# Mutating an antibody Fv against a Campylobacter winged helix-turn-helix protein

The target was a winged helix-turn-helix domain-containing protein from Campylobacter.

Target sequence, possibly a single domain: MLKSPIEVAKEVLERKKEALNPNKMYHIANEMGLTKELNLNGKTPWSSFAAMIYMDIKKIQIAFLK

Starting Fv, numbered sequentially along each chain: VH: QVQLQESGPGLVKPSETLSLTCTVSGGSISNGNYFWGWIRQPPGKGLEWIGSIYHTGSTKYNPSLKSRVTISVDTSKNQFSLKMNSMTAADTAVYYCAREPILVVGPGRVILLGMIDYWGQGTLVTVSS VL: QSALTQPPSVSGAPGQRVAISCTGSSAFNEEQMIAHWYQQLPRTAPKLLIYGDSIRSSGVPDRFSGSQSGTSASLVITGLQPEDEADYFCQSLDDDEDQPVFGTGTKVTVL

Computed backbone of the complex, before any changes:
Amino acid sequence: MLKSPIEVAKEVLERKKEALNPNKMYHIANEMGLTKELNLNGKTPWSSFAAMIYMDIKKIQIAFLK
Amino acid sequence: QVQLQESGPGLVKPSETLSLTCTVSGGSISNGNYFWGWIRQPPGKGLEWIGSIYHTGSTKYNPSLKSRVTISVDTSKNQFSLKMNSMTAADTAVYYCAREPILVVGPGRVILLGMIDYWGQGTLVTVSS
Amino acid sequence: QSALTQPPSVSGAPGQRVAISCTGSSAFNEEQMIAHWYQQLPRTAPKLLIYGDSIRSSGVPDRFSGSQSGTSASLVITGLQPEDEADYFCQSLDDDEDQPVFGTGTKVTVL
């Protein structure tokens, strides 16, 4: 099953346990072999990863306030 | 709608300490989805980040200012504050408080978004004898 | 050392297109800068205009657009209007400590 950028971010942060920006997060996820689960096939997949996080900020924040 | 309002003296004598307070309304400073920051702008010049604080008291500071800056938070008053020691004429600026959204995905696990979504209106601080 | 350089000023007539570059120092390798943009109207506080390189903040007209390529970001204003006369700042996080770094600022003048 494909994973969302947030799901991949959670896995990275389970191991790195720090605050990370989306670009650093993508590159760490790539080193961990997690980026294949994102199905990002463009020239700049790190930009697509970051964009998806920023586009969904309001939806993500509402989910955390439950 | 969240609003940020700076308050404090507009005139500070050289070598004295600046003390500013930011009052947050329309939202809670204890909301863990935000850092709370201070930014300054000398007249006619660019923006300089001073530092930020999380509601638990954890801080980060601009290394060039760190030795003379303290940021604190009072969640019971919904306020955070800036103190800057040893003021000089070079510190004359408009001082802004700011809200910095983050994404918290677990204890100590944060995605840094890096932008400022709300600014106070700013308060001019002049350093003069 | 992280630095974000912008042209000091750009100008255009109403209806024209202007572009503002935001260039990271040589310490920014690869295409990994995430840029945010702020509009500062005269005698007012900055306002978030664009975040995450290209996402417009609420209420921002679509004649404002942002993009990023390499260590450089760009803000484009099409259909320039008199109310667009302002200072524009890019901003990112530095590579080392993820601390806010603002660009040098650009004054847009509408002729």
């Amino acid at each position: 099953m494909l994973k969302s950028p947030i799901e991949v971010a959670k896995e990275v942060l389970e191991r790195k346990k720090e605050a990370l920006n989306p670009n650093k997060m993508y590159h760490i996820a790539n080193e961990m072999g997690l980026t294949k689960e994102l199905n990002l096939n463009g020239k700049t997949p790190w930009s697509s990863f970051a964009a998806m996080i920023y586009m969904d900020i309001k939806k993500i924040q509402i989910a955390f306030l439950k | 709608q969240v609003q940020l309002q700076e308050s404090g003296p507009g005139l500070v004598k050289p070598s004295e300490t600046l003390s500013l307070t930011c009052t947050v309304s329309g939202g809670s400073i204890s909301n863990g989805n935000y850092f709370w920051g201070w930014i300054r702008q000398p007249p006619g010049k660019g923006l300089e980040w001073i530092g930020s604080i999380y509601h638990t008291g954890s801080t980060k500071y601009n290394p060039s200012l760190k030795s003379r800056v303290t940021i604190s938070v009072d969640t019971s008053k919904n306020q955070f504050s800036l103190k800057m020691n040893s003021m000089t004429a070079a510190d004359t600026a408009v001082y802004y408080c700011a809200r910095e959204p983050i994404l918290v995905v677990g204890p100590g696990r944060v995605i840094l978004l890096g932008m400022i979504d709300y600014w106070g209106q700013g308060t001019l601080v002049t350093v003069s004898s | 050392q992280s630095a974000l350089t912008q042209p000091p000023s750009v100008s255009g007539a109403p209806g024209q297109r202007v572009a503002i570059s935001c260039t990271g120092s040589s310490a920014f390798n690869e295409e990994q800068m995430i840029a945010h943009w702020y509009q500062q109207l005269p005698r007012t506080a900055p306002k978030l205009l664009i975040y995450g390189d290209s996402i417009r903040s609420s209420g921002v007209p679509d004649r404002f657009s942002g993009s990023q390529s390499g260590t450089s970001a760009s803000l484009v204003i099409t259909g320039l209007q008199p109310e667009d006369e302002a200072d524009y700042f890019c901003q990112s996080l530095d590579d080392d400590e993820d601390q806010p770094v603002f660009g040098t600022g650009t004054k847009v003048t509408v002729l």

All structures and outcomes here were predicted by computation, and none was tested by experiment.

## 1. Light-chain G52Y

With the starting design as the template, light-chain G52Y made the modelled interface deteriorate sharply. This CDR-L2 glycine had only grazed target Y54, and the mutant could not be placed reliably on the target. The site probably lacked room for an aromatic ring.

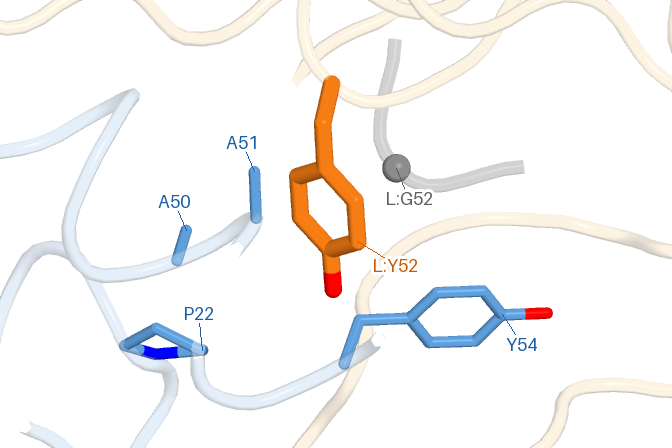
Light-chain G52Y near target P22, A50, A51 and Y54, with the old residue in gray, the new in orange and the target's residues in blue. Dashes in these pictures mark polar contacts in a single prediction; the text counts only contacts that most of the models share.

## 2. Light-chain G52V

Light-chain G52V was also expected to hurt badly. The glancing contact with target Y54 again gave way to an uncertain binding arrangement. Since valine is much smaller than tyrosine, the position seemed to need either minimal bulk or a backbone shape that glycine adopts easily.

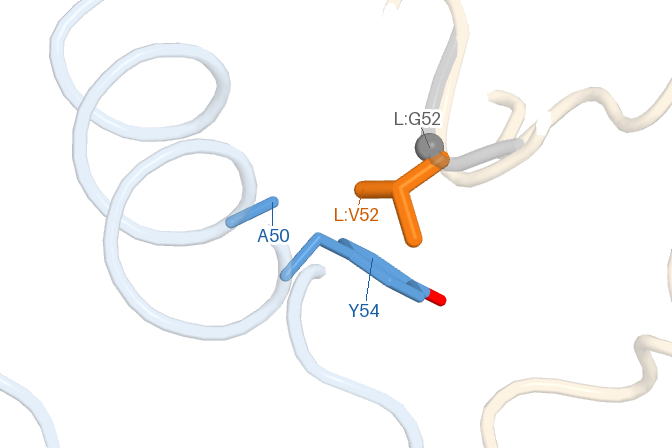
Light-chain G52V, laid onto the template's pose, beside target A50 and Y54.

## 3. Light-chain I34F

Light-chain I34F, in CDR-L1, left the modelled interface about as good as before and was not kept. Isoleucine had rested against target P22, N23 and Y54, whereas phenylalanine met target N21. The new packing may have offset the old.

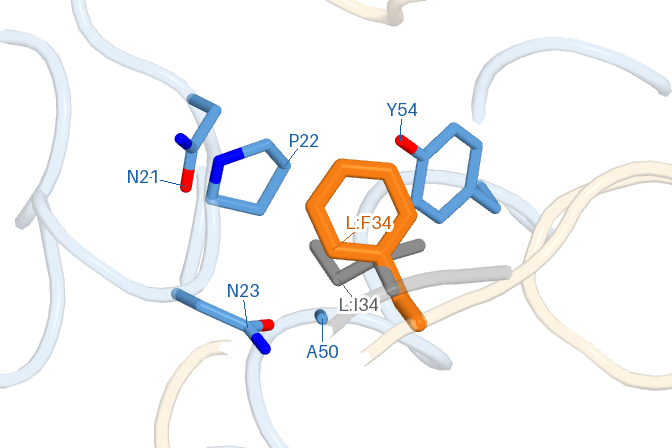
Light-chain I34F among target N21, P22, N23, A50 and Y54.

## 4. Heavy-chain R109K

The modelled interface improved with heavy-chain R109K, in CDR-H3, and this mutant became the template. Both side chains lay against target L13 and E14 and formed a salt bridge with E14. Only arginine, however, also sat close to the positive charge of target K17, so relief of repulsion was a plausible cause.

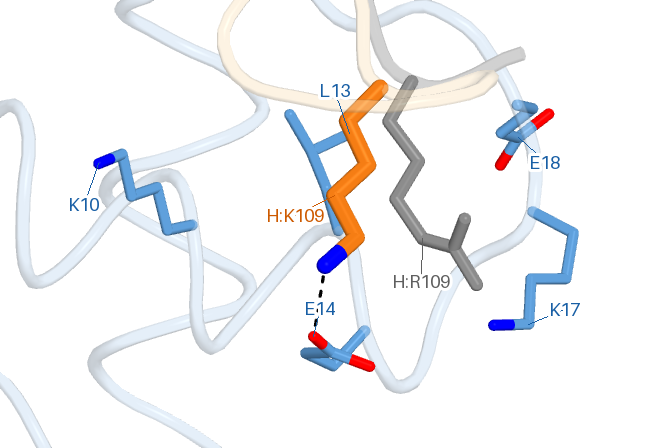
Heavy-chain R109K with target K10, L13, E14, K17 and E18.

## 5. Light-chain I55W

A large deterioration of the modelled interface followed light-chain I55W. The CDR-L2 isoleucine had touched target Y54 and M55. Tryptophan kept M55 but exchanged Y54 for target S48 and A51, while light-chain Q32 gained packing against target N23. The bulky indole may have shifted the fit along this helix, at a cost the new contacts could not repay.

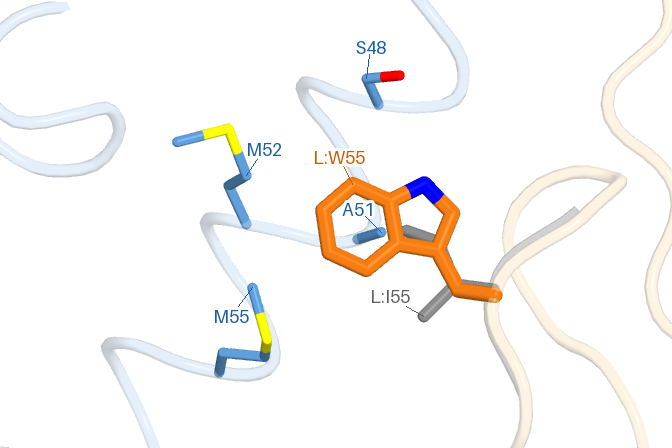
Light-chain I55W, with the template laid onto the new pose, near target S48, A51, M52 and M55.

## 6. Heavy-chain L113P

Heavy-chain L113P was expected to hurt severely. The CDR-H3 leucine had nestled against target Y54 and I57, with a backbone hydrogen bond to Y54, but the mutant yielded no dependable model of the complex. Proline shortens the side chain's reach, restricts the backbone and removes its amide hydrogen, any of which could have been responsible.

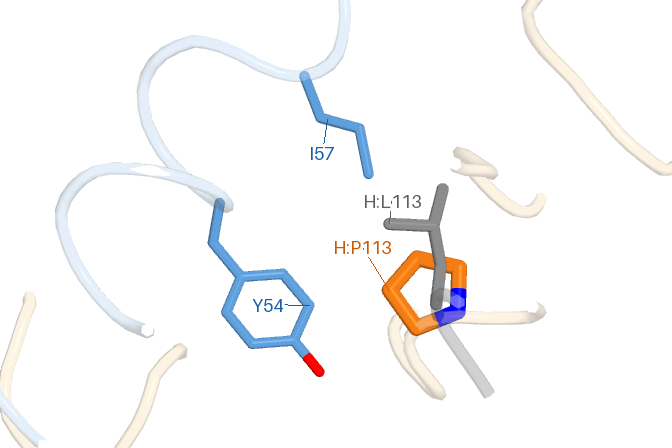
Heavy-chain L113P beside target Y54 and I57.

## 7. Heavy-chain K109L

Heavy-chain K109L improved the modelled interface and was carried forward as the new template. Leucine retained the packing against target L13 and E14 while giving up the salt bridge. Exposed ion pairs often contribute little because water solvates their charges well, and leucine probably better suited L13 and the aliphatic stem of E14.

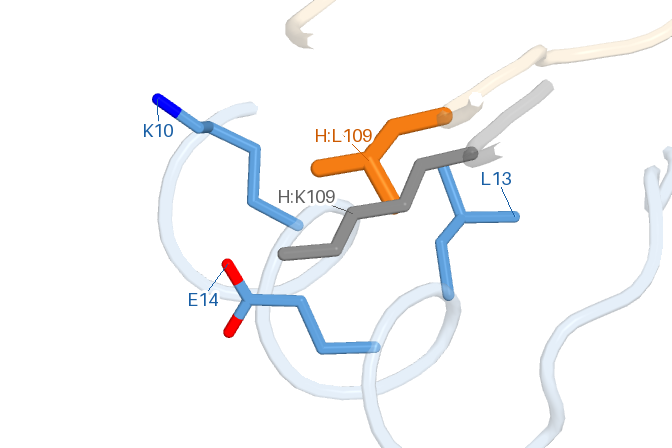
Heavy-chain K109L with target K10, L13 and E14.

## 8. Heavy-chain L112F

The modelled interface deteriorated with heavy-chain L112F, in CDR-H3. Leucine had spanned A19, L20 and N21 in a target loop. Phenylalanine preserved the main-chain hydrogen bond with L20 but lay against A19 alone, suggesting that a flat, rigid ring followed this loop less closely.

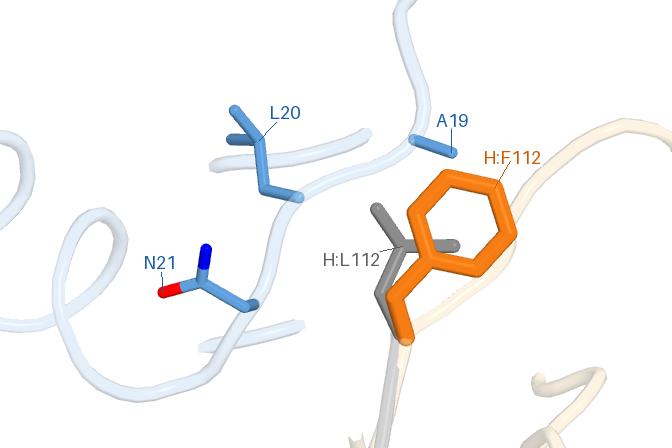
Heavy-chain L112F alongside target A19, L20 and N21.

## 9. Heavy-chain V110I

Heavy-chain V110I was expected neither to help nor to hurt, and the template kept valine. Both CDR-H3 residues contacted target A19 and shared a main-chain hydrogen bond with target L20. Each is β-branched and favors an extended backbone, and the extra carbon apparently added nothing useful.

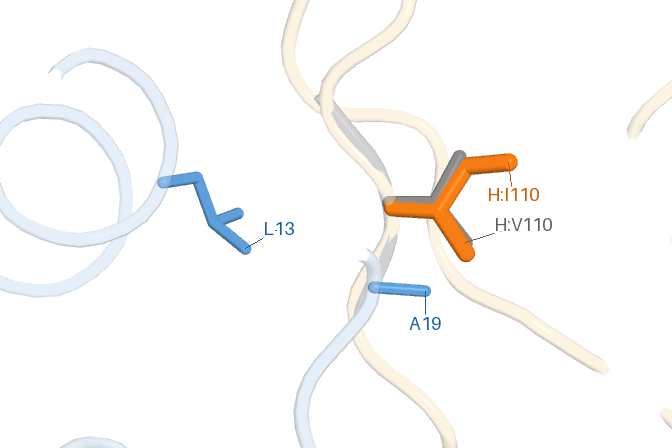
Heavy-chain V110I near target L13 and A19.

## 10. Heavy-chain L103I

Heavy-chain L103I, also in CDR-H3, made little difference to the modelled interface and was not adopted. Isoleucine kept leucine's contact with target I60 and reached target I57 as well. Heavy-chain I102 gained a backbone hydrogen bond to target Q61, and heavy-chain L109 met target K10. The contacts did not explain the lack of benefit.

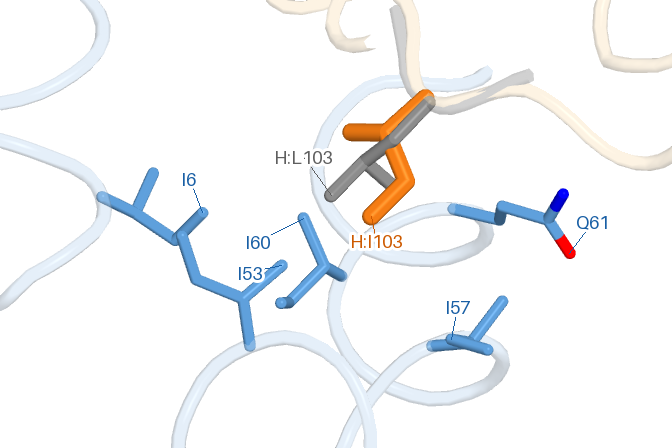
Heavy-chain L103I among target I6, I53, I57, I60 and Q61.

## 11. Heavy-chain G114N

After heavy-chain G114N the modelled interface held roughly level, so the template stood. The CDR-H3 glycine had no persistent partner, and asparagine merely brushed target N21. Light-chain Q32 gained packing against target W46, and light-chain L93 against target N21, without evident advantage. This position seemed to have room for a side chain but little use for this one.

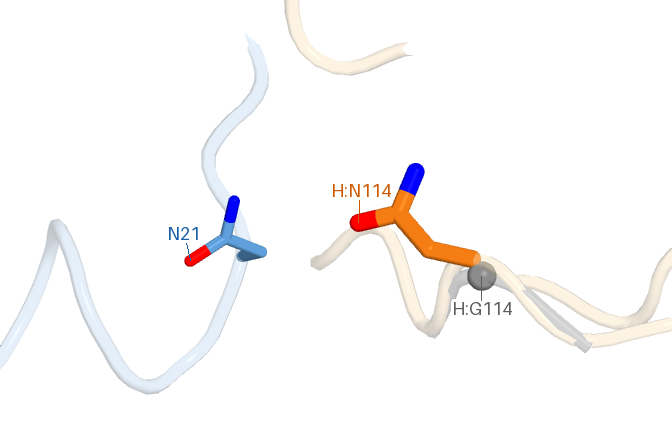
Heavy-chain G114N beside target N21.

## 12. Light-chain E31Q

Light-chain E31Q, in CDR-L1, was predicted to be about neutral and was not retained. Glutamine stayed against target W46 and added target H27, while the backbone hydrogen bond moved from W46 to target N23. The negative charge therefore appeared dispensable.

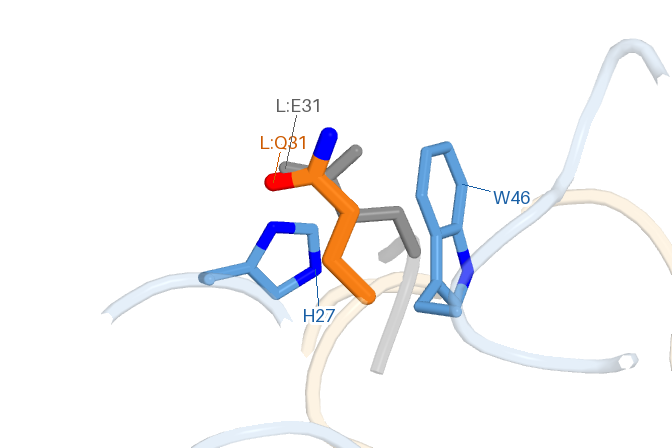
Light-chain E31Q with target H27 and W46.

## 13. Heavy-chain V110G

Heavy-chain V110G caused the modelled interface to deteriorate greatly. Valine's packing against target A19 and its main-chain hydrogen bond with target L20 both disappeared, leaving faint contacts with those residues and target L13. Given that isoleucine had been tolerated, a branched side chain probably helped hold the backbone in position for pairing.

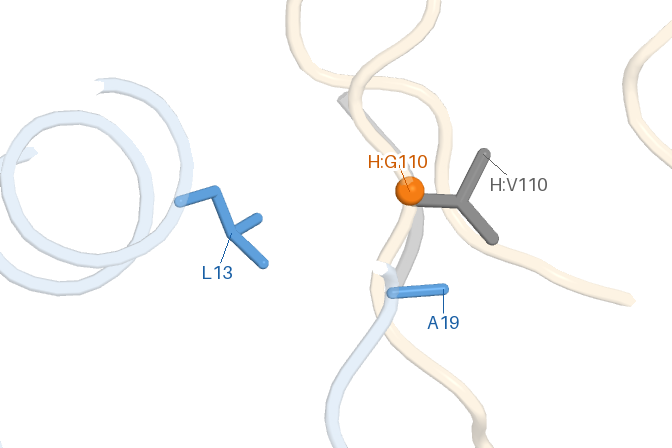
Heavy-chain V110G near target L13 and A19.

## 14. Heavy-chain L112P

Heavy-chain L112P was expected to hurt a great deal. Proline still touched target A19 and L20 but lost target N21 and the main-chain hydrogen bond with L20. Nearby, heavy-chain V110 came away from A19, and heavy-chain I111 picked up N21. Proline's constrained ring and missing amide hydrogen probably disrupted the backbone pairing, which the less damaging phenylalanine had preserved.

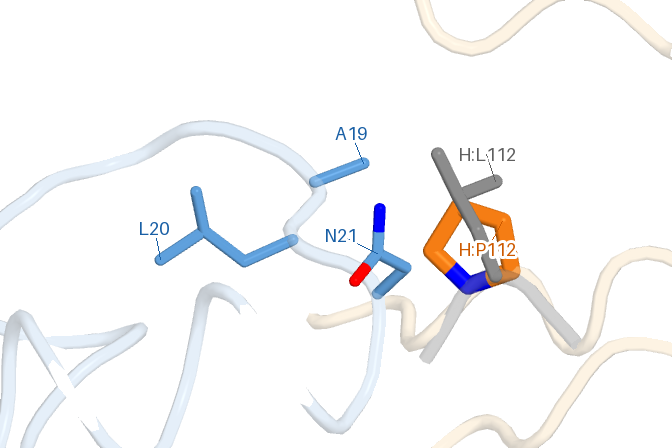
Heavy-chain L112P alongside target A19, L20 and N21.

## 15. Heavy-chain L109N

With heavy-chain L109N, the modelled interface deteriorated steeply. Leucine had covered target L13 and E14, whereas asparagine reached only L13. Arginine, lysine and leucine all offered a stretch of hydrocarbon to this helix, and asparagine was probably too short and polar to do likewise.

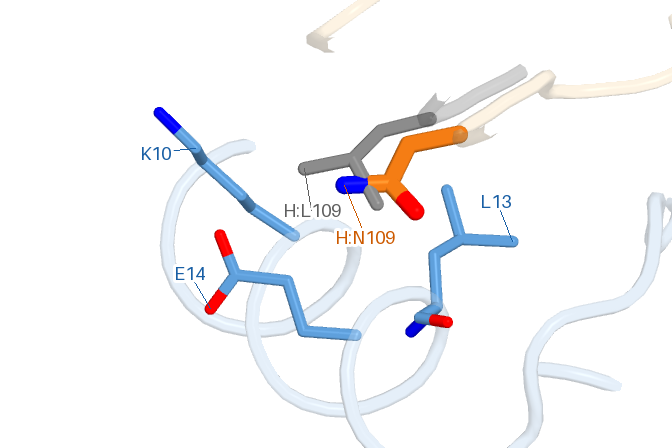
Heavy-chain L109N with target K10, L13 and E14.

## The final design

The best design differed from the start only by heavy-chain R109L, reached by way of lysine. Its interface was predicted with confidence and was much improved over the original.

Final sequence: VH: QVQLQESGPGLVKPSETLSLTCTVSGGSISNGNYFWGWIRQPPGKGLEWIGSIYHTGSTKYNPSLKSRVTISVDTSKNQFSLKMNSMTAADTAVYYCAREPILVVGPGLVILLGMIDYWGQGTLVTVSS VL: QSALTQPPSVSGAPGQRVAISCTGSSAFNEEQMIAHWYQQLPRTAPKLLIYGDSIRSSGVPDRFSGSQSGTSASLVITGLQPEDEADYFCQSLDDDEDQPVFGTGTKVTVL

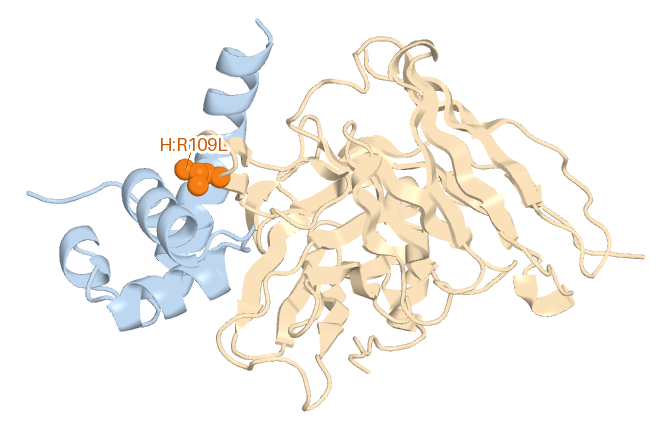
The final complex, with the target in pale blue, the binder in pale orange and the side chain introduced by heavy-chain R109L as orange spheres.

## What this target wants from a binder

The predictions favored an aliphatic CDR-H3 whose backbone paired with the target loop. Heavy-chain V110 and L112 hydrogen-bonded to the main chain of target L20, with valine or isoleucine suiting position 110 and leucine suiting 112. At heavy-chain 109, leucine against target L13 and E14 was preferred even to a salt bridge. Heavy-chain L103, V105 and I111 extended the nonpolar contact across the target's helices.

Target Y54 formed another focus, surrounded by heavy-chain L113 and M115 and light-chain I34, H36, Y51 and I55. Among the residues tried there, the models favored leucine at heavy-chain 113, glycine at light-chain 52 and isoleucine at light-chain 55. Polar contacts came from light-chain E31, which tolerated glutamine, and from light-chain Q32, D95 and D98. The last of these formed a salt bridge with target K24, whose importance went untested.

The predictions argued against added bulk at light-chain 52 and 55, proline at heavy-chain 112 and 113, phenylalanine at heavy-chain 112, glycine at heavy-chain 110, and a short polar side chain at heavy-chain 109.